Nanobody mutants against Rab-34

The target is Ras-related protein Rab-34.

Target sequence: MNILAPVRRDRVLAELPQCLRKEAALHVRKDFHPRVTCACQEHRTGTVGFKISKVIVVGDLSVGKTCLINRFCKDTFDKNYKATIGVDFEMERFEVLGVPFSLQLWDPAGQERFKCIASTYYRGAQAIIIVFNLNDVASLEHTRQWLADALKENDPASVLLFLVGSKKDLSTPAQYALMEKDALKVAQEIKAEYWAVSSLTGENVREFFFRVAALTFEANVLAELEKSGARRIGDVVRECLSGRGWQGARGPSGPCCTSVPCFFRHQQ

Starting nanobody (the binder), numbered sequentially along the chain: QLQLVESGGGLVQAGGSMRLSCAASGTLDPKVMGWHRQAPGKQRELVAKIFSWVPQYDDSVKGRFTISRDNTKNTVYLQMNSLKVEDTAVYYCAASVRPYTVTTYWGQGTQVTVSS

Computed backbone of the complex, before any changes:
């Protein structure tokens, strides 16, 4: 396990990872938003700095939230058995469009059993991962209350929502198809992106967190660009060189070509 | 584009009830819908907003007002009970689309007047 290791080569992202199901996805684009691509090209010239996104994980005690986080962060199903006391988080480092980025994954550490989850756990989340067990209908029904609790401390207009069915390895194809139908309905209702994963086999775990990292990074950059306003247009270097010099990056014409009106003319 | 049309305002006696409606039309799918109000000489303030079925209320109206939403019609409702004179304001419908856009769409407003 490389908690303090350099950015792993497989965690260098140049394109948006695909959603699992188009029927319940935050979007189906294959490329990052043009404003994000342009801003990140300016980062290579020193304009855009390091980013962190706080992601909280919620759901019933037995749905495997800690196992899911550990499978991704530590590449094991079961390596970290120690009881998590209080609120814990893991930092996972990425490089997205040449920009250093950290995904901060928060785990309630069993506090959900006692309904003692502090408001500081919820505050400032840029994404909420709501986990249910694909083999437990009640855990899917409970996701609505988990969302309601998390939104007490967050603005629903700005937070990204993911609905994740755990323990996919325990479902037959027929059982999975029935549960997926219900889960897609819930995901559409709450405007969340749906994923099904197995922490035991690793199925879809890496793909899911790469998707979360990419989408929260994009949202983070877009939010920062809205704060910058048009006064910074005079500081923007013409960037006709956009998109060609970065591994896997696919910028359109850069902001110097003025073909991206949101970046140059939008004040918010 | 998203267009918001409010209805249901008017005059009501203190202690009475009133229901506001706001219908969203256009190509965008609003994530959050809600109501703000602006009393004469004051700044516009949040009254209530709803994400799917999850409401959030300003403390001044909690327990008296209920927000609800029909997602199939993209219509939001504000049921206002136990109305007070200080609830008198222009009520504006508001909608937000997608989490990484900051654009808020506004209706034209509907007057609510609570007489003593």
């Amino acid at each position: 396990m490389n908690i303090l290791a350099p950015v792993r080569r497989d965690r260098v992202l140049a394109e948006l990872p695909q959603c699992l199901r188009k029927e319940a996805a935050l979007h189906v684009r294959k490329d990052f938003h043009p404003r994000v691509t342009c801003a990140c090209q300016e980062h290579r010239t020193g304009t855009v700095g390091f980013k962190i996104s706080k992601v909280i994980v919620v759901g019933d005690l037995s749905v495997g939230k800690t196992c899911l986080i550990n499978r991704f962060c530590k590449d094991t199903f079961d390596k970290n058995y120690k009881a998590t006391i209080g609120v814990d988080f893991e930092m996972e480092r990425f490089e997205v469009l040449g920009v250093p980025f950290s995904l901060q994954l928060w785990d309630p550490a069993g506090q959900e059993r006692f309904k003692c989850i502090a408001s500081t756990y919820y505050r400032g989340a840029q994404a909420i991962i709501i986990v249910f067990n694909l083999n437990d209908v009640a855990s899917l029904e409970h996701t609505r209350q988990w969302l309601a609790d998390a939104l007490k401390e967050n603005d629903p207009a700005s937070v990204l929502l993911f609905l994740v069915g755990s323990k996919k390895d325990l479902s037959t194809p027929a059982q999975y198809a029935l549960m997926e139908k219900d889960a897609l309905k819930v995901a559409q209702e709450i405007k969340a992106e749906y994923w099904a994963v197995s922490s035991l086999t690793g199925e879809n775990v890496r793909e899911f967190f790469f998707r979360v990292a990419a989408l929260t990074f994009e949202a983070n950059v877009l939010a920062e660009l809205e704060k910058s306003g048009a006064r910074r247009i005079g500081d923007v270097v013409r960037e006709c060189l956009s998109g060609r010099g970065w591994q896997g990056a696919r910028g359109p014409s850069g902001p110097c070509c003025t073909s991206v009106p949101c970046f140059f003319r939008h004040q918010q | 584009q998203l267009q918001l049309v409010e209805s249901g305002g008017g005059l009501v006696q203190a202690g009475g009830s009133m229901r506001l409606s706001c219908a969203a039309s256009g190509t965008l799918d609003p994530k959050v819908m809600g109501w703000h109000r602006q009393a004469p000489g004051k700044q516009r303030e949040l009254v209530a907003k709803i994400f799917s079925w999850v409401p959030q209320y300003d403390d001044s109206v909690k327990g008296r007002f209920t927000i609800s939403r029909d997602n199939t019609k993209n219509t939001v409702y504000l049921q206002m009970n136990s109305l007070k004179v200080e609830d008198t304001a222009v009520y504006y419908c508001a909608a937000s689309v997608r989490p990484y856009t900051v654009t808020t769409y506004w209706g034209q407003g509907t007057q609510v007047t609570v007489s003593s």

All structures and binding outcomes here are computed predictions, not measurements.

What do Pro30Glu in CDR1 and Pro99Gln in CDR3 do to the starting design?

Result: The modelled interface holds level, and the start is kept. Glu30 rests against target Lys191, which proline only grazed, while Gln99 gives up proline's contacts with target Ser158 and Leu160. The binder shifts, its Lys31 losing hydrogen bonds as its Tyr100 and Val102 gain contacts, so gains may offset losses.

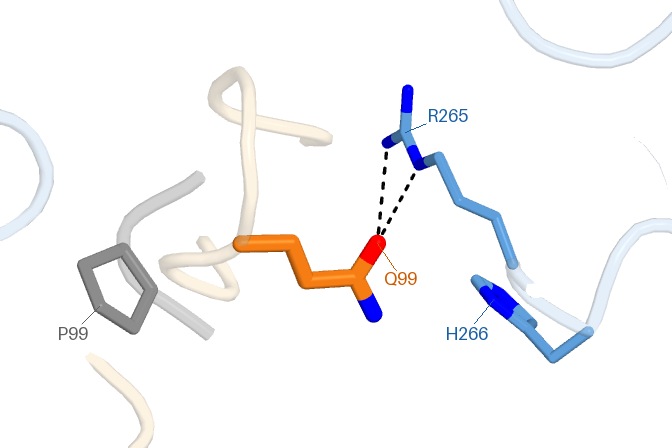
Pro99Gln, with the old binder overlaid on the new pose: old side chain gray, new one orange, and target Arg265 and His266 blue. Each close-up shows one of several predicted models, with close polar atoms joined by dashes; the text follows the consensus of the predictions, so the two can differ.

How does a mutant with Val32Met in CDR1 and Val102Tyr in CDR3 fare?

Result: The modelled interface deteriorates. Val32 lay against target Pro156 and Ala157, while Val102 had no stable partner. The mutant cannot be placed reliably, and neither mutation can be blamed alone.

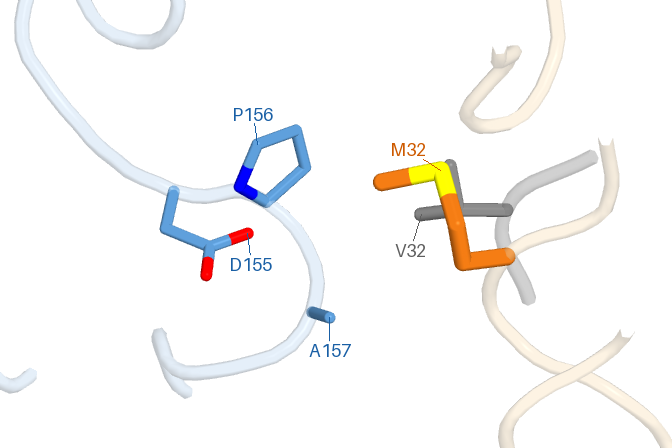
Val32Met beside target Asp155, Pro156 and Ala157.

What follows from Lys49Tyr in CDR2?

Result: This mutation makes the modelled interface deteriorate. Lys49 formed a salt bridge with target Asp155, which neutral tyrosine cannot do. That loss is a plausible cause, though the mutant's pose is uncertain.

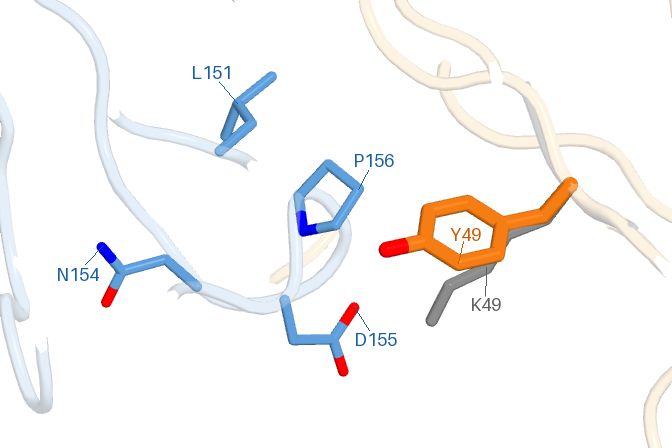
Lys49Tyr, overlaid on the earlier design's pose, with target Leu151, Asn154, Asp155 and Pro156.

What does Pro99Asp do in CDR3?

Result: The modelled interface improves greatly, making this the best design so far. Asp99 trades proline's packing against target Ser158 and Leu160 for a salt bridge with target Arg29. The pose shifts: binder Arg98 takes over at target Leu160, and binder Tyr100 leaves target Ala219 and meets Arg29. Both the new charge and a loop freed from proline's rigidity may contribute.

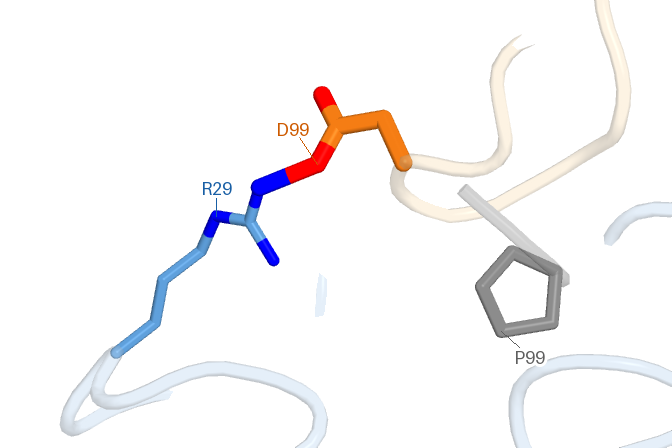
Pro99Asp and target Arg29, with the old binder overlaid on the new pose.

With Asp99 in place, what is the effect of Tyr100Arg?

Result: The modelled interface improves, and Arg100 is carried forward. Tyr100 hydrogen-bonded to target Arg29 and touched His33, Glu218 and Leu222. Arginine leaves Leu222 but reaches target His27, hydrogen-bonds to the Asp31 backbone and forms a salt bridge with Glu218. These gains seem to outweigh having a positive charge near Arg29.

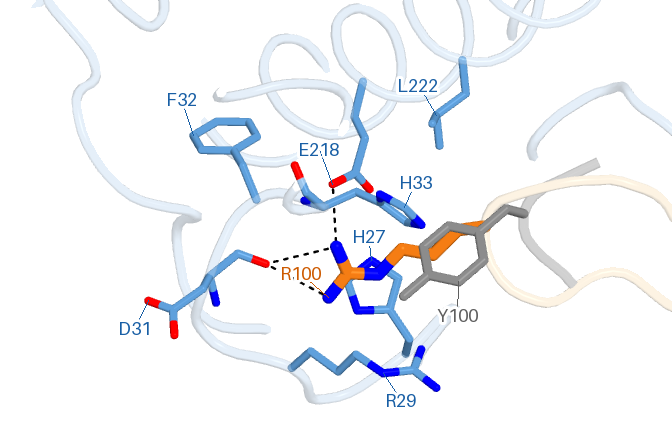
Tyr100Arg among target His27, Arg29, Asp31, His33, Glu218 and Leu222.

What happens with Ser96Asp in CDR3?

Result: The modelled interface is essentially unchanged, so Ser96 stays. Aspartate sits more fully against target Ala157 than serine did, but a methyl group offers its charge no partner.

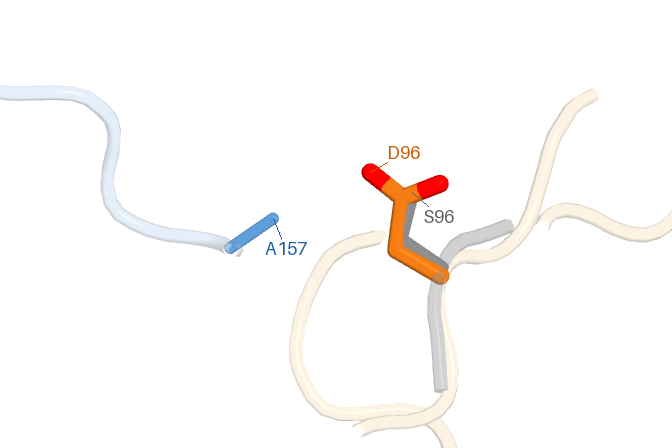
Ser96Asp next to target Ala157.

How does Ser52Asp in CDR2 compare?

Result: The modelled interface holds steady, and the mutation is not kept. Serine's hydrogen bond to the backbone of target Glu189 gives way to a glancing contact, which suggests that the bond is dispensable.

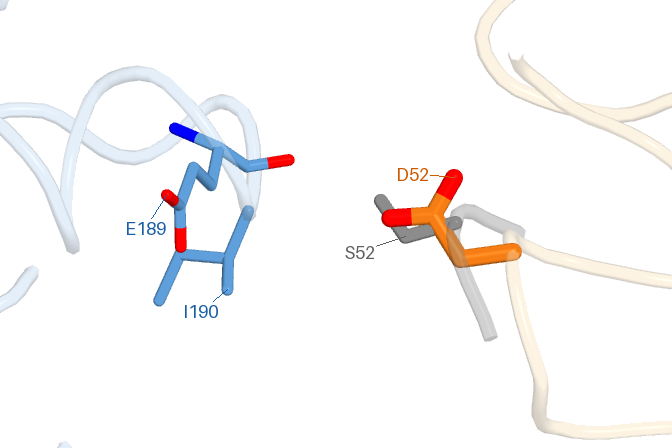
Ser52Asp with target Glu189 and Ile190.

What comes of Thr103Glu in CDR3?

Result: The modelled interface neither improves nor deteriorates, and Thr103 remains. Neither side chain has a lasting contact with the target, which probably explains the indifference.

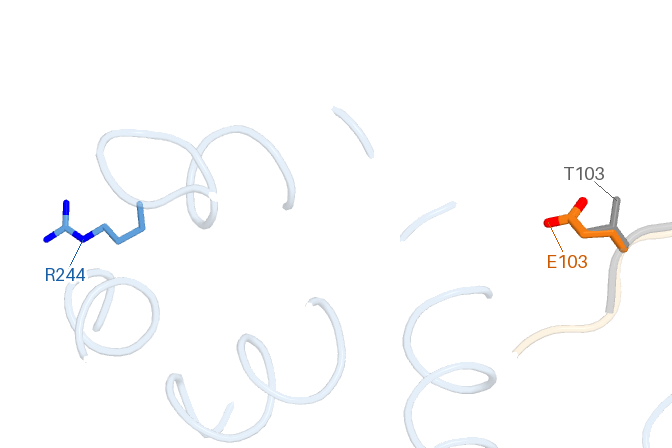
Thr103Glu, drawn with target Arg244.

What do Phe51Leu and Trp53Phe do together in CDR2?

Result: With this pair the modelled interface improves, and both join the best design so far. Leu51 keeps target Leu151, Pro156 and Ile190 but no longer reaches Leu147 or Leu161. Phe53 touches target Arg144, Glu189 and Ile190, as tryptophan did. Binder Val54 now meets target Leu147 and binder Lys31 hydrogen-bonds to the backbone of target Ala157, although framework Arg69 approaches the like charge of target Lys191. Smaller side chains may settle better on this largely hydrophobic patch, but the credit cannot be divided.

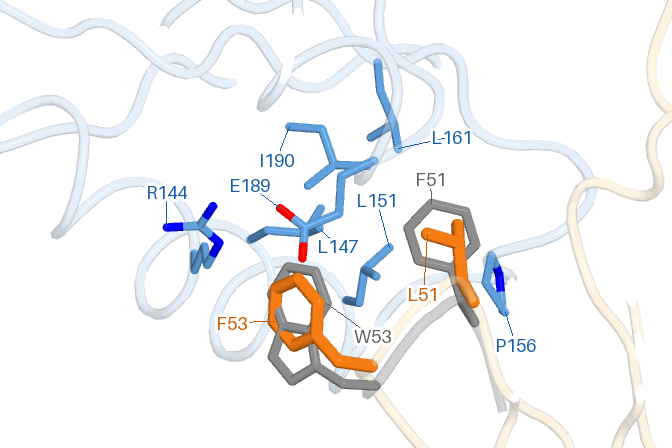
Phe51Leu and Trp53Phe with target Arg144, Leu147, Leu151, Pro156, Leu161, Glu189 and Ile190.

What is the effect of Asp99Asn in CDR3?

Result: The modelled interface stays about level, and Asp99 is retained. Neutral asparagine loses the salt bridge with target Arg29 and finds no stable replacement. The earlier gain at this position may therefore owe more to removing proline than to adding charge, or later mutations may have made the bridge unnecessary.

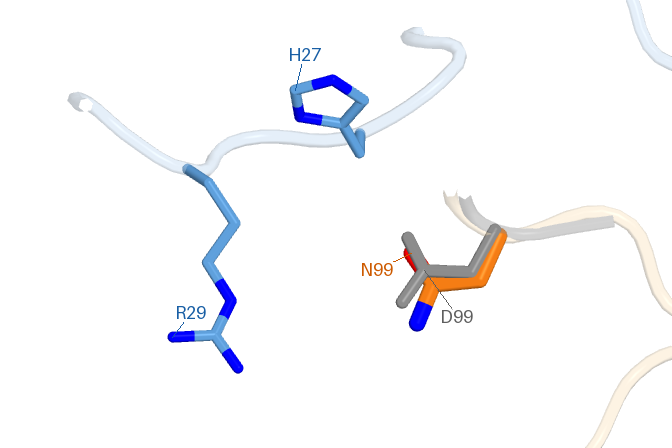
Asp99Asn with target His27 and Arg29.

How does the Ser96Gly mutant fare?

Result: There is no appreciable change in the modelled interface, so serine stays. Removing the side chain costs only a faint touch on target Ala157, which apparently contributes little.

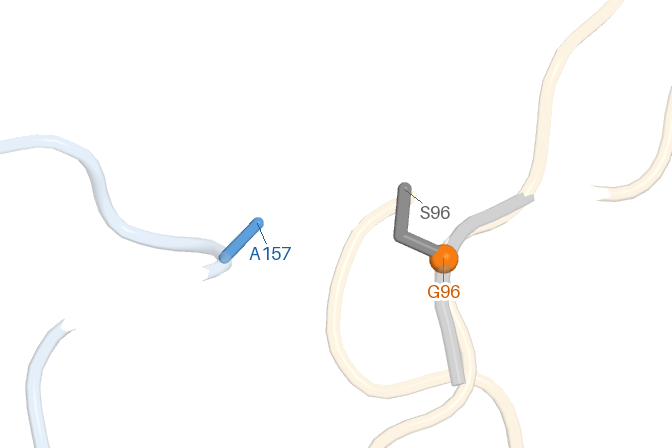
Ser96Gly near target Ala157.

What happens when Leu51Ile is combined with Arg100Asn?

Result: The modelled interface deteriorates. Ile51 keeps target Pro156 and meets Lys191 but loses Leu151 and Ile190, while binder Phe53 parts from target Glu189 and Ile190. The short, neutral Asn100 touches only target His33, without the Glu218 salt bridge or the Asp31 hydrogen bond. Either set of losses could be responsible.

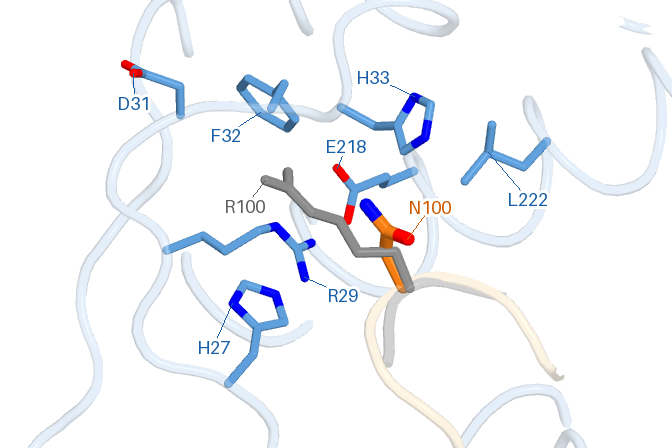
Arg100Asn among target His27, Arg29, Asp31, His33, Glu218 and Leu222.

What about Asp29Glu in CDR1 together with Leu51Phe?

Result: Against the best design so far, the modelled interface deteriorates. The longer Glu29 only brushes target Lys191, with which aspartate formed a salt bridge. Phe51 regains target Leu161, but binder Lys31, Phe53 and Val54 each lose an interaction. A broken bridge and a bulkier ring are both plausible causes, and this mutant does not separate them.

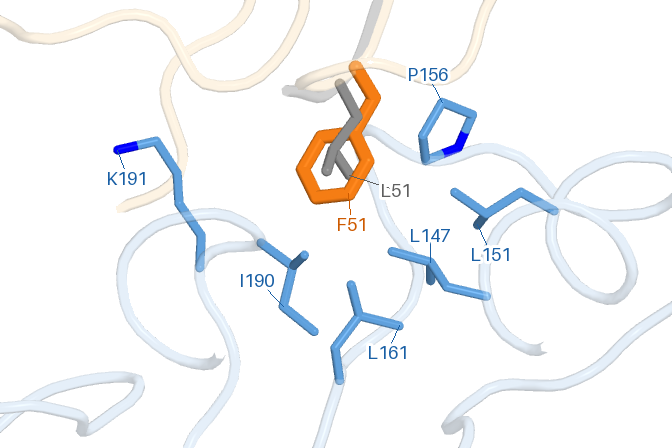
Leu51Phe with target Leu147, Leu151, Pro156, Leu161, Ile190 and Lys191.

What does Ser52Lys do in CDR2?

Result: Here the modelled interface deteriorates. Lysine lies against target Glu189 and Lys191 in place of serine's hydrogen bond, and binder Lys31 loses its packing with target Ala157. Aspartate lost the same bond harmlessly, so the likelier trouble is a long, positive side chain beside Lys191.

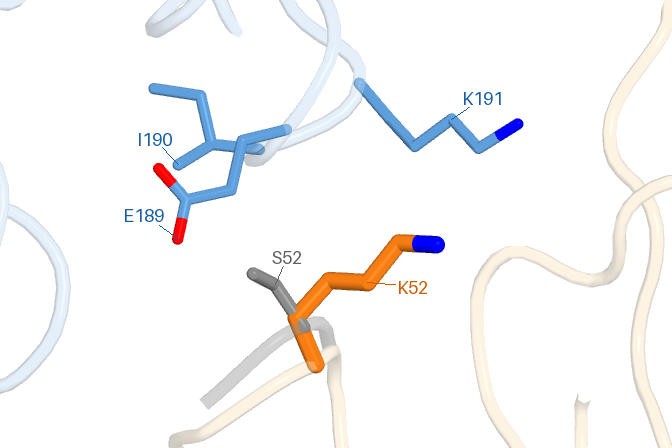
Ser52Lys beside target Glu189, Ile190 and Lys191.

What follows from Pro30Gln in CDR1?

Result: The modelled interface deteriorates sharply. Glutamine makes fuller contact with target Lys191 than proline did, but the pose shifts. Binder Asp29 loses its salt bridge to that lysine, and binder Lys31 its hydrogen bonds to the backbone of target Pro156 and Ala157. Proline may hold these neighbours in position. If so, the cost of Pro30Glu earlier may have been masked by the accompanying Pro99Gln.

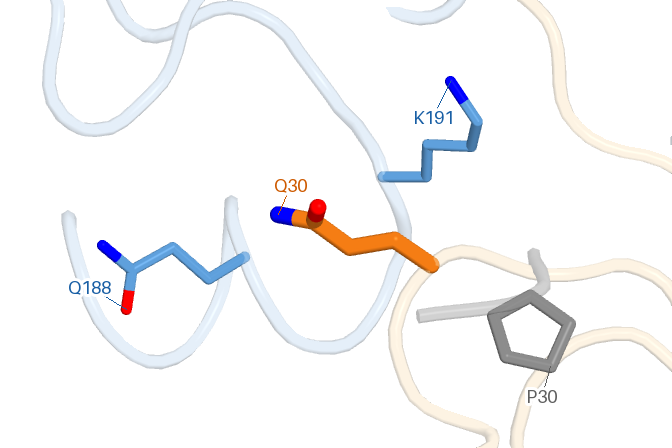
Pro30Gln with target Gln188 and Lys191, the old binder overlaid on the new pose.

How does Ser96Thr compare?

Result: The modelled interface comes out much the same, and Ser96 is kept. Threonine, like serine, only skims target Ala157. Binder Lys31 and Val102 lose packing with target Ala157 and Ser158 respectively, at no evident cost.

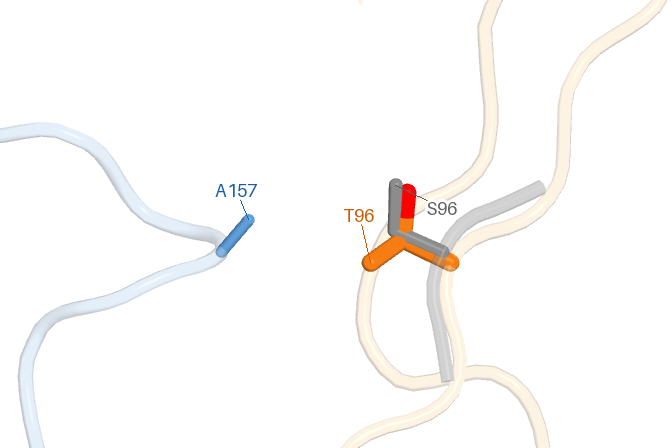
Ser96Thr next to target Ala157.

The best design overall carries Phe51Leu, Trp53Phe, Pro99Asp and Tyr100Arg. Its modelled interface improves greatly on that of the start and is predicted with confidence.

Final sequence: QLQLVESGGGLVQAGGSMRLSCAASGTLDPKVMGWHRQAPGKQRELVAKILSFVPQYDDSVKGRFTISRDNTKNTVYLQMNSLKVEDTAVYYCAASVRDRTVTTYWGQGTQVTVSS

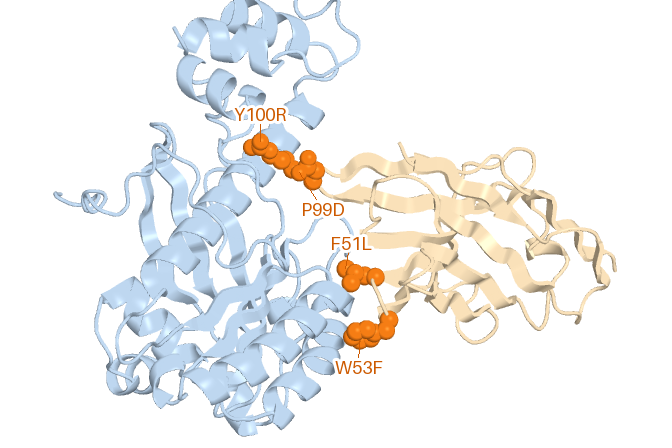
The whole final complex, with the target pale blue, the binder pale orange and the side chains that differ from the start as orange spheres.

For this target, the predictions favor a binder that engages with all three CDRs. In CDR1, that means Asp29 paired with target Lys191, proline at 30, and Lys31 bonding to the backbone of target Pro156, Ala157 and Val159. In CDR2, they favor positive Lys49 opposite target Asp155, and the moderately sized hydrophobic pair Leu51 and Phe53 on the helices carrying target Leu151 and Ile190. In CDR3, they favor aspartate or asparagine over proline at 99, and a long, positive arginine at 100 to reach target Glu218 and the Asp31 backbone.

The predictions argue against glutamine at binder position 30, tyrosine at 49 and lysine at 52. They also disfavor the pairs Val32Met with Val102Tyr, Leu51Ile with Arg100Asn, and Asp29Glu with Leu51Phe. Binder positions 96 and 103 tolerate the mutations tried but gain nothing from them.